Interface mutations in an antibody Fv directed at a type III secretion protein

The target is a type III secretion protein with the sequence: MSVFDELLAIKRFREGQAEIAVSRQRLRHAEADAARLGSEAALAAFRDEAERRERAMYGDLCSRVVRVREIEDVLQGVAGLREGERQREQALEAAERQLEAESQALAASRQQHQQAVRLTGKFVELARIHLDEHLKALEQKEDLEMEEAASISRDREDWEQHEEFEPA

The starting Fv, numbered sequentially along each of its VH and VL chains, is: VH: EVQLVQSGAEVKKPGSSVKVSCKASGGTFSRYAISWVRQAPGQGLEWMGAIFGGNGDTNYAQKFQGRVTITADESTSTAYMELSSLRSEDTAVYYCARSYIHFDYFDYWGQGTLVTVSS VL: NFMLTQPHSVSESPGKTVTISCTRSSGSIGDSLVQWYQQRPGSAPTTVIYEDALRPSGVPDRFSGSIDSSSNSASLTISGLKTEDEADYYCQSYDDDTGNYIFGGGTKLTVL

Computed backbone of the complex, before any changes:
């Protein structure tokens, strides 16, 4: 009786720990996904702004007579925009790698929790079967004790009848 | 800006085919799958199939197998859905939706394309 | 493929709480993640819950999702109902064996 209760408590504790691990991993996954979405949006916004700035820079040069230095300044500006884009591409790639790792970890955590739930369920069923067997054994013992009491009463009645016939 | 922009509404006759486009901008096309989901008037959402932008792998719902063809052009970041042998019950709004590879949810949806099939 | 079954409609008064169920027909609801989409008339769906219980940025915390293994179902709960919550709601899951996205039949929420 108490051994089953103690073992069930251990199984439920392990199930609870696995559930907490899933919850922690969901938060890590959500943070990584938010970072990927944010990095993606930031890159898209930067590309839109960079395209607008490049168009304006070249439009200005093409609309007037300029010094060579002004052309060089625009080319240097464009190079800066490309470096900014590259940095944001790298940030997105890093966020994507982290998200993939957290997705795999979440799947593993959910599998571990599912396994713990299944093990608890199997143990509960085994405990139910054991209790049913114990209750049947108690019922059988009670029936035997009642049968023994009835037999003793019959033996006493026979003895009393025997005494009537031995007048002595 | 991350967005999915679909082609305009179409009216088709039974027995013909329709091809709807979905331009995905602002993201890395090869990292995403584009799904097509339709919705008949007054009805629910129905997934038709998907294409992975990275390698062109496709997966189609059994109901549409043989009638739907989903393609993609990575150079233009555009996915296409072609539905052939149109019937009146194919009248619906067709959505494209984007999912990151190995994800179970759609993070962006197109605006929808109404396809009307009538004689 | 498994099926996801939702009630056809639910209604409740502003300020109250409503729960929309999503029951999986075969296999375990816990075998894959559940998403919930809100669709207002004439608009594309938008995500209100993903991965069973997570909210995208911008979705109010009065939207919550949960999983009940014993009834093999997912639930979307909306507390503090507002008239702007009146919409169609769809649950969605993914079948890893077929690669198919599975949608529930949808639930029309009316806020009276």
């Amino acid at each position: 009786m108490s051994v089953f209760d103690e073992l069930l408590a251990i199984k439920r504790f392990r199930e609870g720990q696995a559930e907490i691990a899933v919850s922690r991993q969901r938060l890590r996954h959500a943070e990584a996904d938010a970072a990927r979405l944010g990095s993606e949006a930031a890159l898209a916004a930067f590309r839109d702004e960079a395209e607008r700035r490049e168009r304006a820079m070249y439009g200005d040069l093409c609309s007037r007579v300029v010094r060579v230095r002004e052309i060089e300044d625009v080319l240097q500006g464009v190079a800066g925009l490309r470096e900014g884009e590259r940095q944001r591409e790298q940030a997105l790639e890093a966020a994507e790698r982290q998200l993939e790792a957290e997705s795999q970890a979440l799947a593993a955590s959910r599998q571990q929790h599912q396994q713990a739930v299944r093990l608890t369920g199997k143990f509960v069923e085994l405990a139910r079967i054991h209790l049913d067997e114990h209750l049947k054994a108690l019922e059988q013992k009670e029936d035997l004790e009642m049968e023994e009491a009835a037999s003793i009463s019959r033996d006493r009645e026979d003895w009393e009848q025997h005494e009537e016939f031995e007048p002595a | 800006e991350v967005q999915l922009v679909q082609s305009g509404a179409e009216v088709k006759k039974p027995g013909s085919s329709v091809k709807v486009s979905c331009k995905a901008s602002g993201g890395t096309f090869s990292r995403y799958a584009i799904s097509w989901v339709r919705q008949a008037p007054g009805q629910g959402l129905e997934w038709m199939g998907a294409i992975f932008g990275g390698n062109g792998d496709t997966n189609y719902a059994q109901k549409f197998q043989g009638r739907v063809t989903i393609t993609a052009d990575e150079s233009t970041s555009t996915a296409y859905m072609e539905l052939s042998s149109l019937r009146s019950e194919d009248t619906a709004v067709y959505y494209c939706a984007r999912s990151y590879i190995h994800f179970d949810y759609f993070d962006y949806w197109g605006q929808g394309t109404l396809v009307t099939v009538s004689s | 493929n498994f099926m996801l079954t939702q009630p056809h409609s639910v209604s409740e008064s502003p300020g109250k709480t409503v729960t929309i169920s999503c029951t999986r027909s075969s296999g375990s609801i816990g075998d894959s993640l559940v998403q919930w989409y809100q669709q207002r008339p004439g608009s594309a769906p938008t995500t209100v819950i993903y991965e069973d219980a997570l909210r995208p940025s911008g979705v109010p915390d009065r939207f919550s999702g949960s999983i009940d293994s014993s009834s093999n179902s997912a639930s979307l709960t909306i507390s503090g109902l507002k008239t702007e919550d009146e919409a169609d709601y769809y649950c969605q899951s993914y079948d890893d064996d077929t690669g198919n996205y599975i949608f529930g039949g949808g639930t029309k929420l009316t806020v009276l």

Every structure and effect on binding described here comes from computation rather than experiment.

The first variant combines VH Tyr32→Asp, VH Tyr100→Phe and VL Asp52→Trp. Initially, VH Tyr32 hydrogen-bonds to target Arg36 and Glu40, VH Tyr100 rests against target Arg36, Glu96 and Leu99, and VL Asp52 forms a salt bridge with target Arg26. Predicted affinity is far lower than that of the starting design, which remains the incumbent. No reliable pose emerges. An acid placed near target Glu40 and the loss of the salt bridge are plausible causes, but the mutations cannot be judged separately.

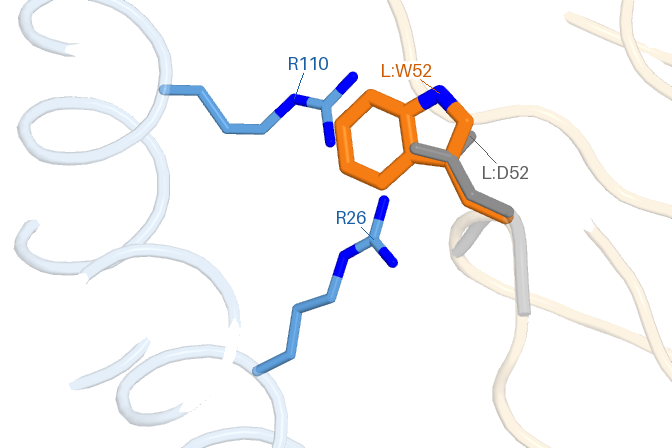
VL Asp52→Trp, laid onto the earlier pose, with the old side chain in gray, the new one in orange and target Arg26 and Arg110 in blue. These views use one predicted model apiece and draw its polar contacts as dashes; the text counts only contacts that most of the models share.

The next variant carries VH Gly27→Arg, VH Tyr105→Arg and VL Asp52→Tyr. The glycine grazes target Glu40, the tyrosine hydrogen-bonds to target Asp33, and the aspartate pairs with target Arg26. Modelled binding worsens sharply, and the complex cannot be placed with confidence. An aromatic ring again replaces the acid at VL position 52, although either new arginine could also be responsible.

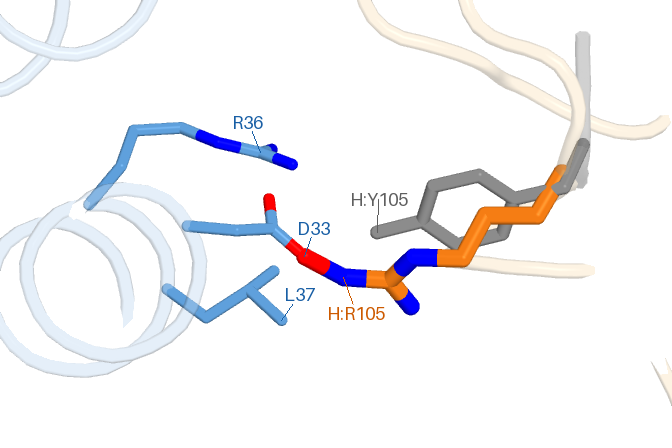
VH Tyr105→Arg with target Asp33, Arg36 and Leu37.

VH Tyr100→Arg alone replaces the CDR-H3 ring that lies against target Arg36, Glu96 and Leu99. In short, much weaker binding is expected. The geometry is uncertain, but a positive charge probably suits neither target Arg36 nor the nonpolar Leu99, despite the nearby glutamate.

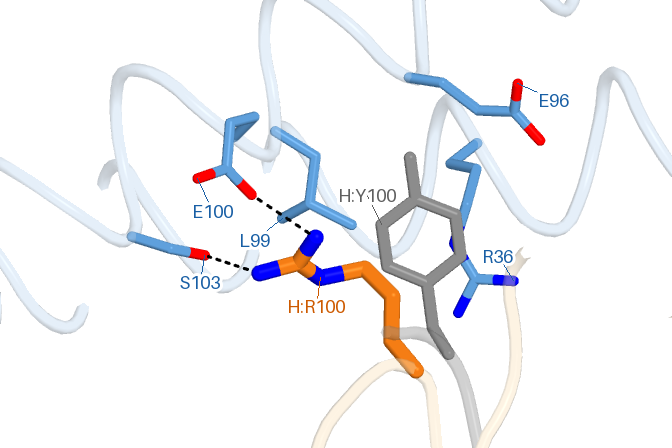
VH Tyr100→Arg with target Arg36, Glu96, Leu99, Glu100 and Ser103.

VH Tyr100→Lys offers the same target patch a flexible amine in place of the ring. The mutation is predicted to disfavor complex formation strongly. Again there is no dependable pose, and the agreement with arginine suggests that a cation is a poor substitute for aromatic packing here.

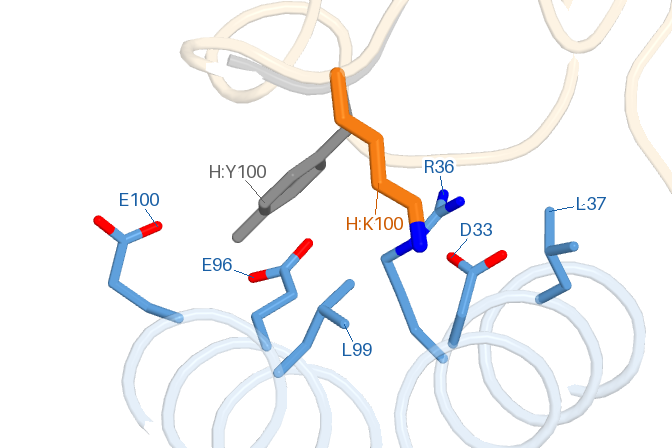
VH Tyr100→Lys, laid onto the earlier pose, among target residues including Arg36, Glu96 and Leu99.

VH Tyr105→Gln exchanges the phenol that hydrogen-bonds to target Asp33 for an amide. The modelled interface binds less well, and its new contacts are unresolved. Glutamine can also donate a hydrogen bond, so the ring's shape or rigidity may be what is missed.

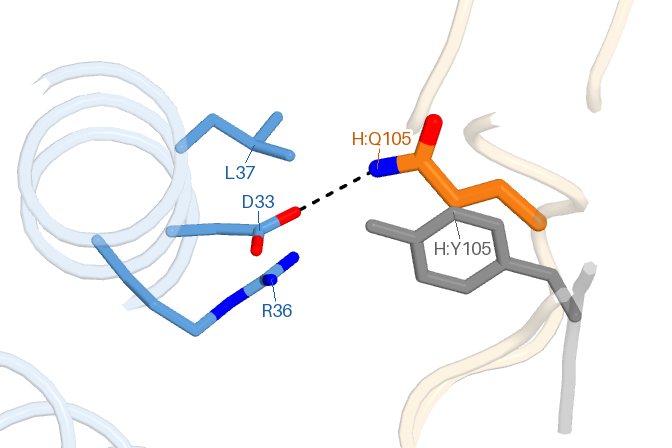
VH Tyr105→Gln with target Asp33, Arg36 and Leu37.

VH Tyr100→Met puts an uncharged, flexible chain where the ring meets target Arg36, Glu96 and Leu99. Computed affinity is lower than the incumbent's, though the drop is smaller than with arginine or lysine. No pose is trustworthy, but methionine plausibly avoids their charge penalty while still lacking tyrosine's flat face and hydroxyl.

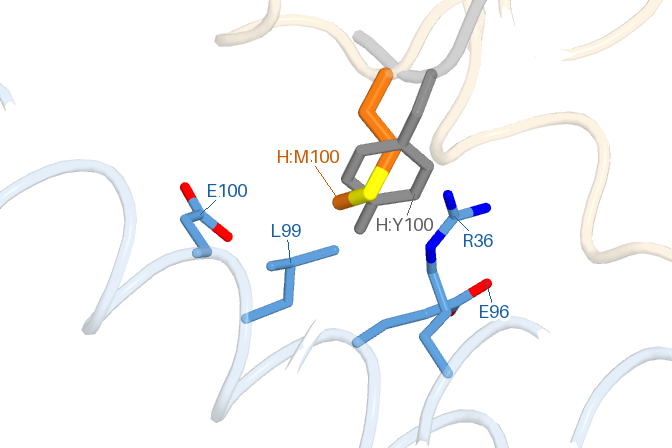
VH Tyr100→Met with target Arg36, Glu96, Leu99 and Glu100.

VL Tyr50→Ser shortens a framework residue that only brushes target Ala30 and Asp33. Predicted binding worsens, with no well-defined complex. Such marginal contacts do not explain the loss, although the ring may support neighboring loops.

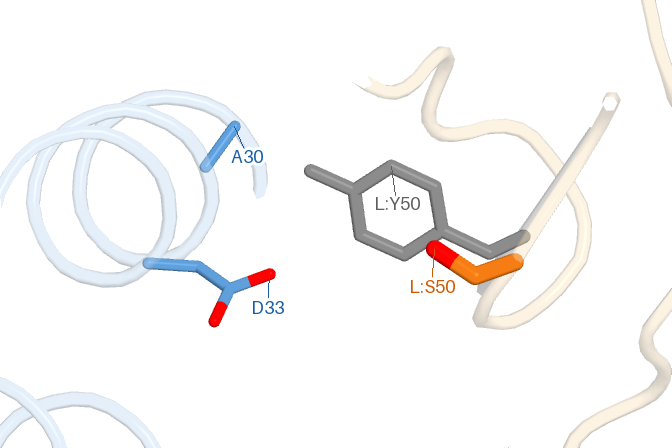
VL Tyr50→Ser with target Ala30 and Asp33.

VH Phe103→Thr removes a CDR-H3 ring seated against target His29 and Leu99. The prediction is better binding, and this variant becomes the incumbent. Threonine makes only glancing contact with target His29, Asp33 and Leu99, but VH His102 gains a backbone hydrogen bond to target His29 and packing against target Glu100. The smaller side chain seemingly lets the loop settle more favorably on the helices.

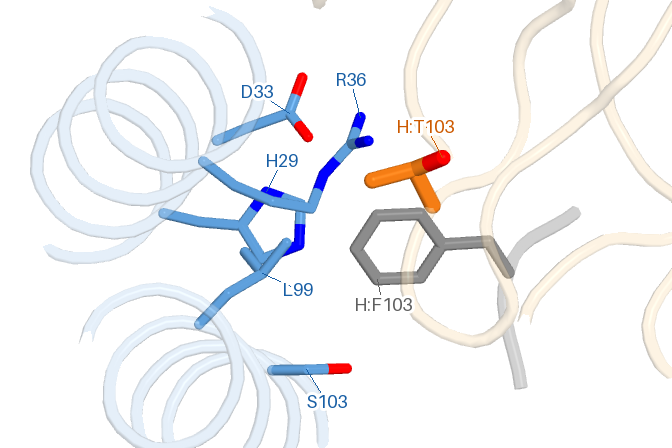
VH Phe103→Thr with target His29, Asp33, Arg36, Leu99 and Ser103.

On this background, VH Tyr108→Ser, VL Asp31→Leu and VL Asp52→Trp enter together. VH Tyr108 skims target Leu37 and Glu40, VL Asp31 hydrogen-bonds to target Gln114, and VL Asp52 lies against target Arg26 in a salt bridge. The combination is expected to disfavor complex formation heavily. VL Leu31 contacts target His113 and makes a backbone hydrogen bond to target Arg26, which VL Trp52 touches without pairing its charge. The pose shifts, and although contacts form elsewhere, target Glu40 loses both VH Val2 and its salt bridge with VH Arg98. The lost charge pairs may outweigh the gains, but no single mutation can be blamed.

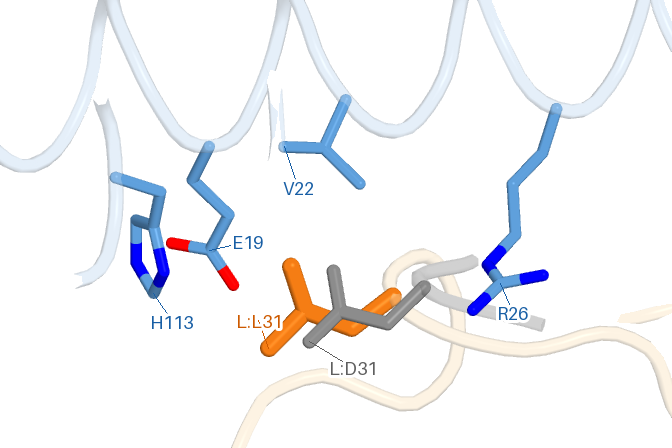
VL Asp31→Leu, with the earlier binder laid onto the new pose, beside target Glu19, Val22, Arg26 and His113.

Another variant joins VH Tyr32→Thr, VL Gly30→Val and VL Leu54→Ala. The tyrosine hydrogen-bonds to target Arg36 and Glu40, the glycine just reaches target Arg110, and the leucine covers target Ala30. This interface is predicted to bind better, and all three mutations are carried forward. Neither VH Thr32 nor VL Ala54 keeps a stable contact, whereas VL Val30 meets target Glu19. VH Tyr100 gains packing with target Glu40 and a hydrogen bond to target Glu96, leaving target Leu99 to VH His102. Added CDR-L1 surface and a reseated CDR-H3 may explain the gain, which belongs to the set as a whole.

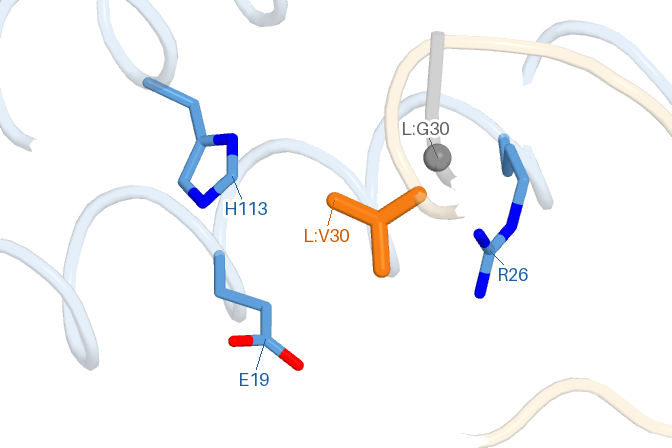
VL Gly30→Val with target Glu19, Arg26 and His113.

VL Ser28→Gln lengthens a CDR-L1 residue that scarcely contacts target His113. Predicted affinity is about the same as the incumbent's, so serine stays. Glutamine lies against target His113 and Val117, but this contact may only repay the cost of ordering a flexible side chain.

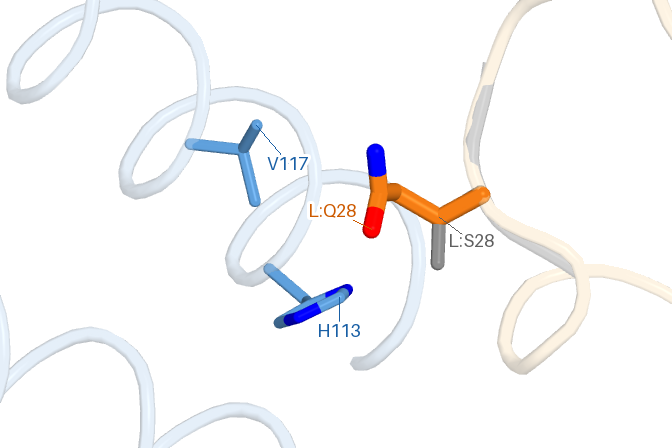
VL Ser28→Gln with target His113 and Val117.

VL Leu33→Gly removes a side chain that, in the incumbent, leans on target Arg26. Computed binding improves, and the mutation is retained. Glycine hardly reaches that arginine, but VH Glu1 gains a backbone hydrogen bond to target Asp48, VH Val2 meets target Glu40, and VH Thr103 meets target Leu99. A close approach of like charges between VL Glu51 and target Asp33 disappears, as do the VH Tyr105 bond to target Arg36 and the packing of VL Asp31 against target Arg110. Removing bulk probably allows the whole Fv to seat better.

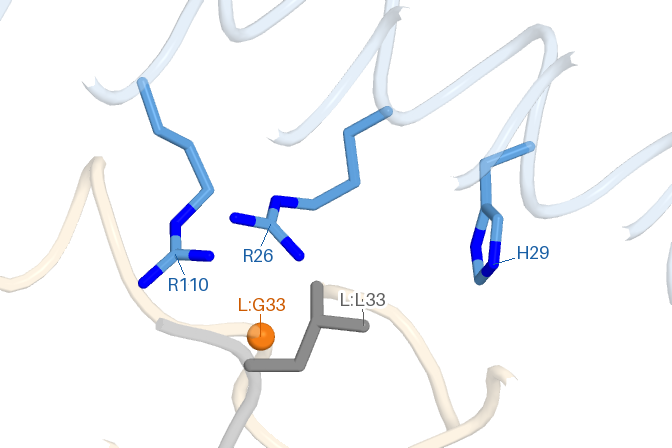
VL Leu33→Gly with target Arg26, His29 and Arg110.

VL Glu51→Ser truncates a CDR-L2 residue that rests on target Arg26 and Ala30, forms a salt bridge with that arginine and hydrogen-bonds to target His29. In brief, little change in binding is expected, and glutamate stays. Serine retains only faint contact with these residues, while VL Tyr50 gains target Leu37. The contacts do not readily explain this tolerance, though the glutamate's bonds may barely offset its loss of hydration.

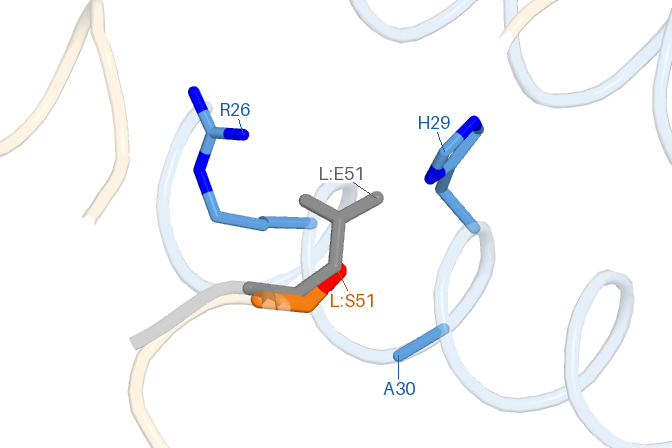
VL Glu51→Ser with target Arg26, His29 and Ala30.

VL Val30→Leu enlarges a residue nestled against target Glu19, Val22 and His113, with a backbone hydrogen bond to target Arg26. In the model, complex formation is essentially unaffected, and valine is kept. Leucine preserves these contacts except that with target Val22, so the extra carbon apparently adds nothing useful.

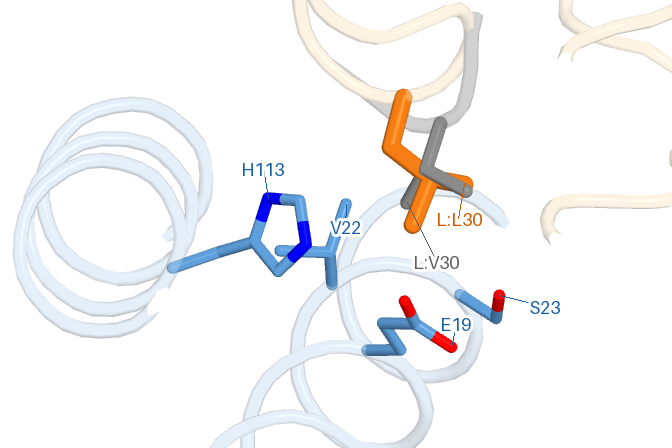
VL Val30→Leu with target Glu19, Val22, Ser23 and His113.

VH Thr103→Ser takes a methyl group from the residue adjoining target Leu99. The interface is predicted to bind about as well, and the incumbent stands. Serine hydrogen-bonds to target Asp33, while VH Tyr105 loses its bond and packing there, suggesting that one donor substitutes for the other.

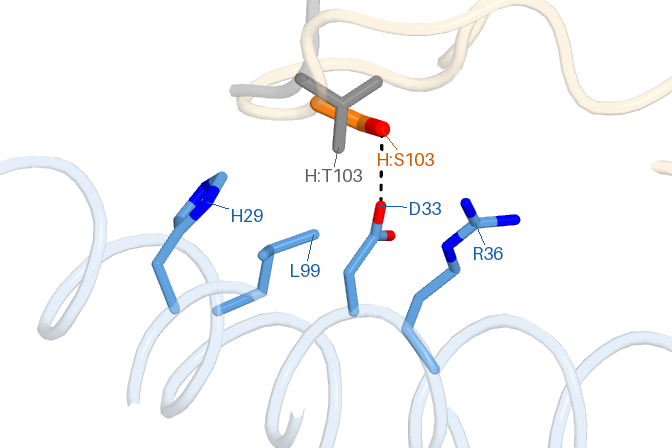
VH Thr103→Ser with target His29, Asp33, Arg36 and Leu99.

The best design overall carries VH Tyr32→Thr, VH Phe103→Thr, VL Gly30→Val, VL Leu33→Gly and VL Leu54→Ala. Its interface is confidently modelled, and its predicted binding is far better than that of the starting Fv. Its sequence is: VH: EVQLVQSGAEVKKPGSSVKVSCKASGGTFSRTAISWVRQAPGQGLEWMGAIFGGNGDTNYAQKFQGRVTITADESTSTAYMELSSLRSEDTAVYYCARSYIHTDYFDYWGQGTLVTVSS VL: NFMLTQPHSVSESPGKTVTISCTRSSGSIVDSGVQWYQQRPGSAPTTVIYEDAARPSGVPDRFSGSIDSSSNSASLTISGLKTEDEADYYCQSYDDDTGNYIFGGGTKLTVL

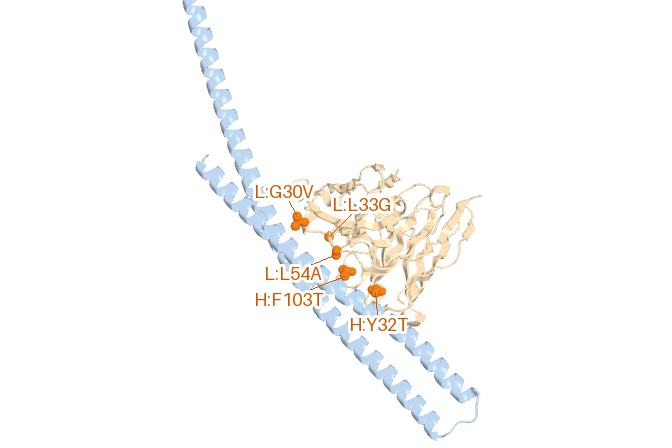
The final complex, with the target in pale blue, the binder in pale orange and the side chains that differ from the start as orange spheres.

Against this helical target, the predictions favor tyrosine at VH positions 100 and 105, facing target Arg36 and Glu96 and target Asp33 respectively, and at VL position 50 beside target Ala30. They also favor small residues nearby: threonine or serine at VH position 103, next to the His102 that engages target His29 and Leu99, and glycine at VL position 33. Valine and leucine serve about equally at VL position 30, while VH Thr32 and VL Ala54 are supported only in combination with VL Val30.

Salt bridges surround this packing, linking VH Arg31, Arg98 and Asp107 to target Glu96, Glu40 and Arg36, and VL Asp52 and Asp96 to target Arg26 and Arg110. Keeping VL Asp52 appears prudent, although it is never mutated alone, whereas VL Glu51 is replaceable by serine. The predictions argue most clearly against a positive charge at VH position 100, a bulky ring at VH position 103, and the loss of any of the three favored tyrosines.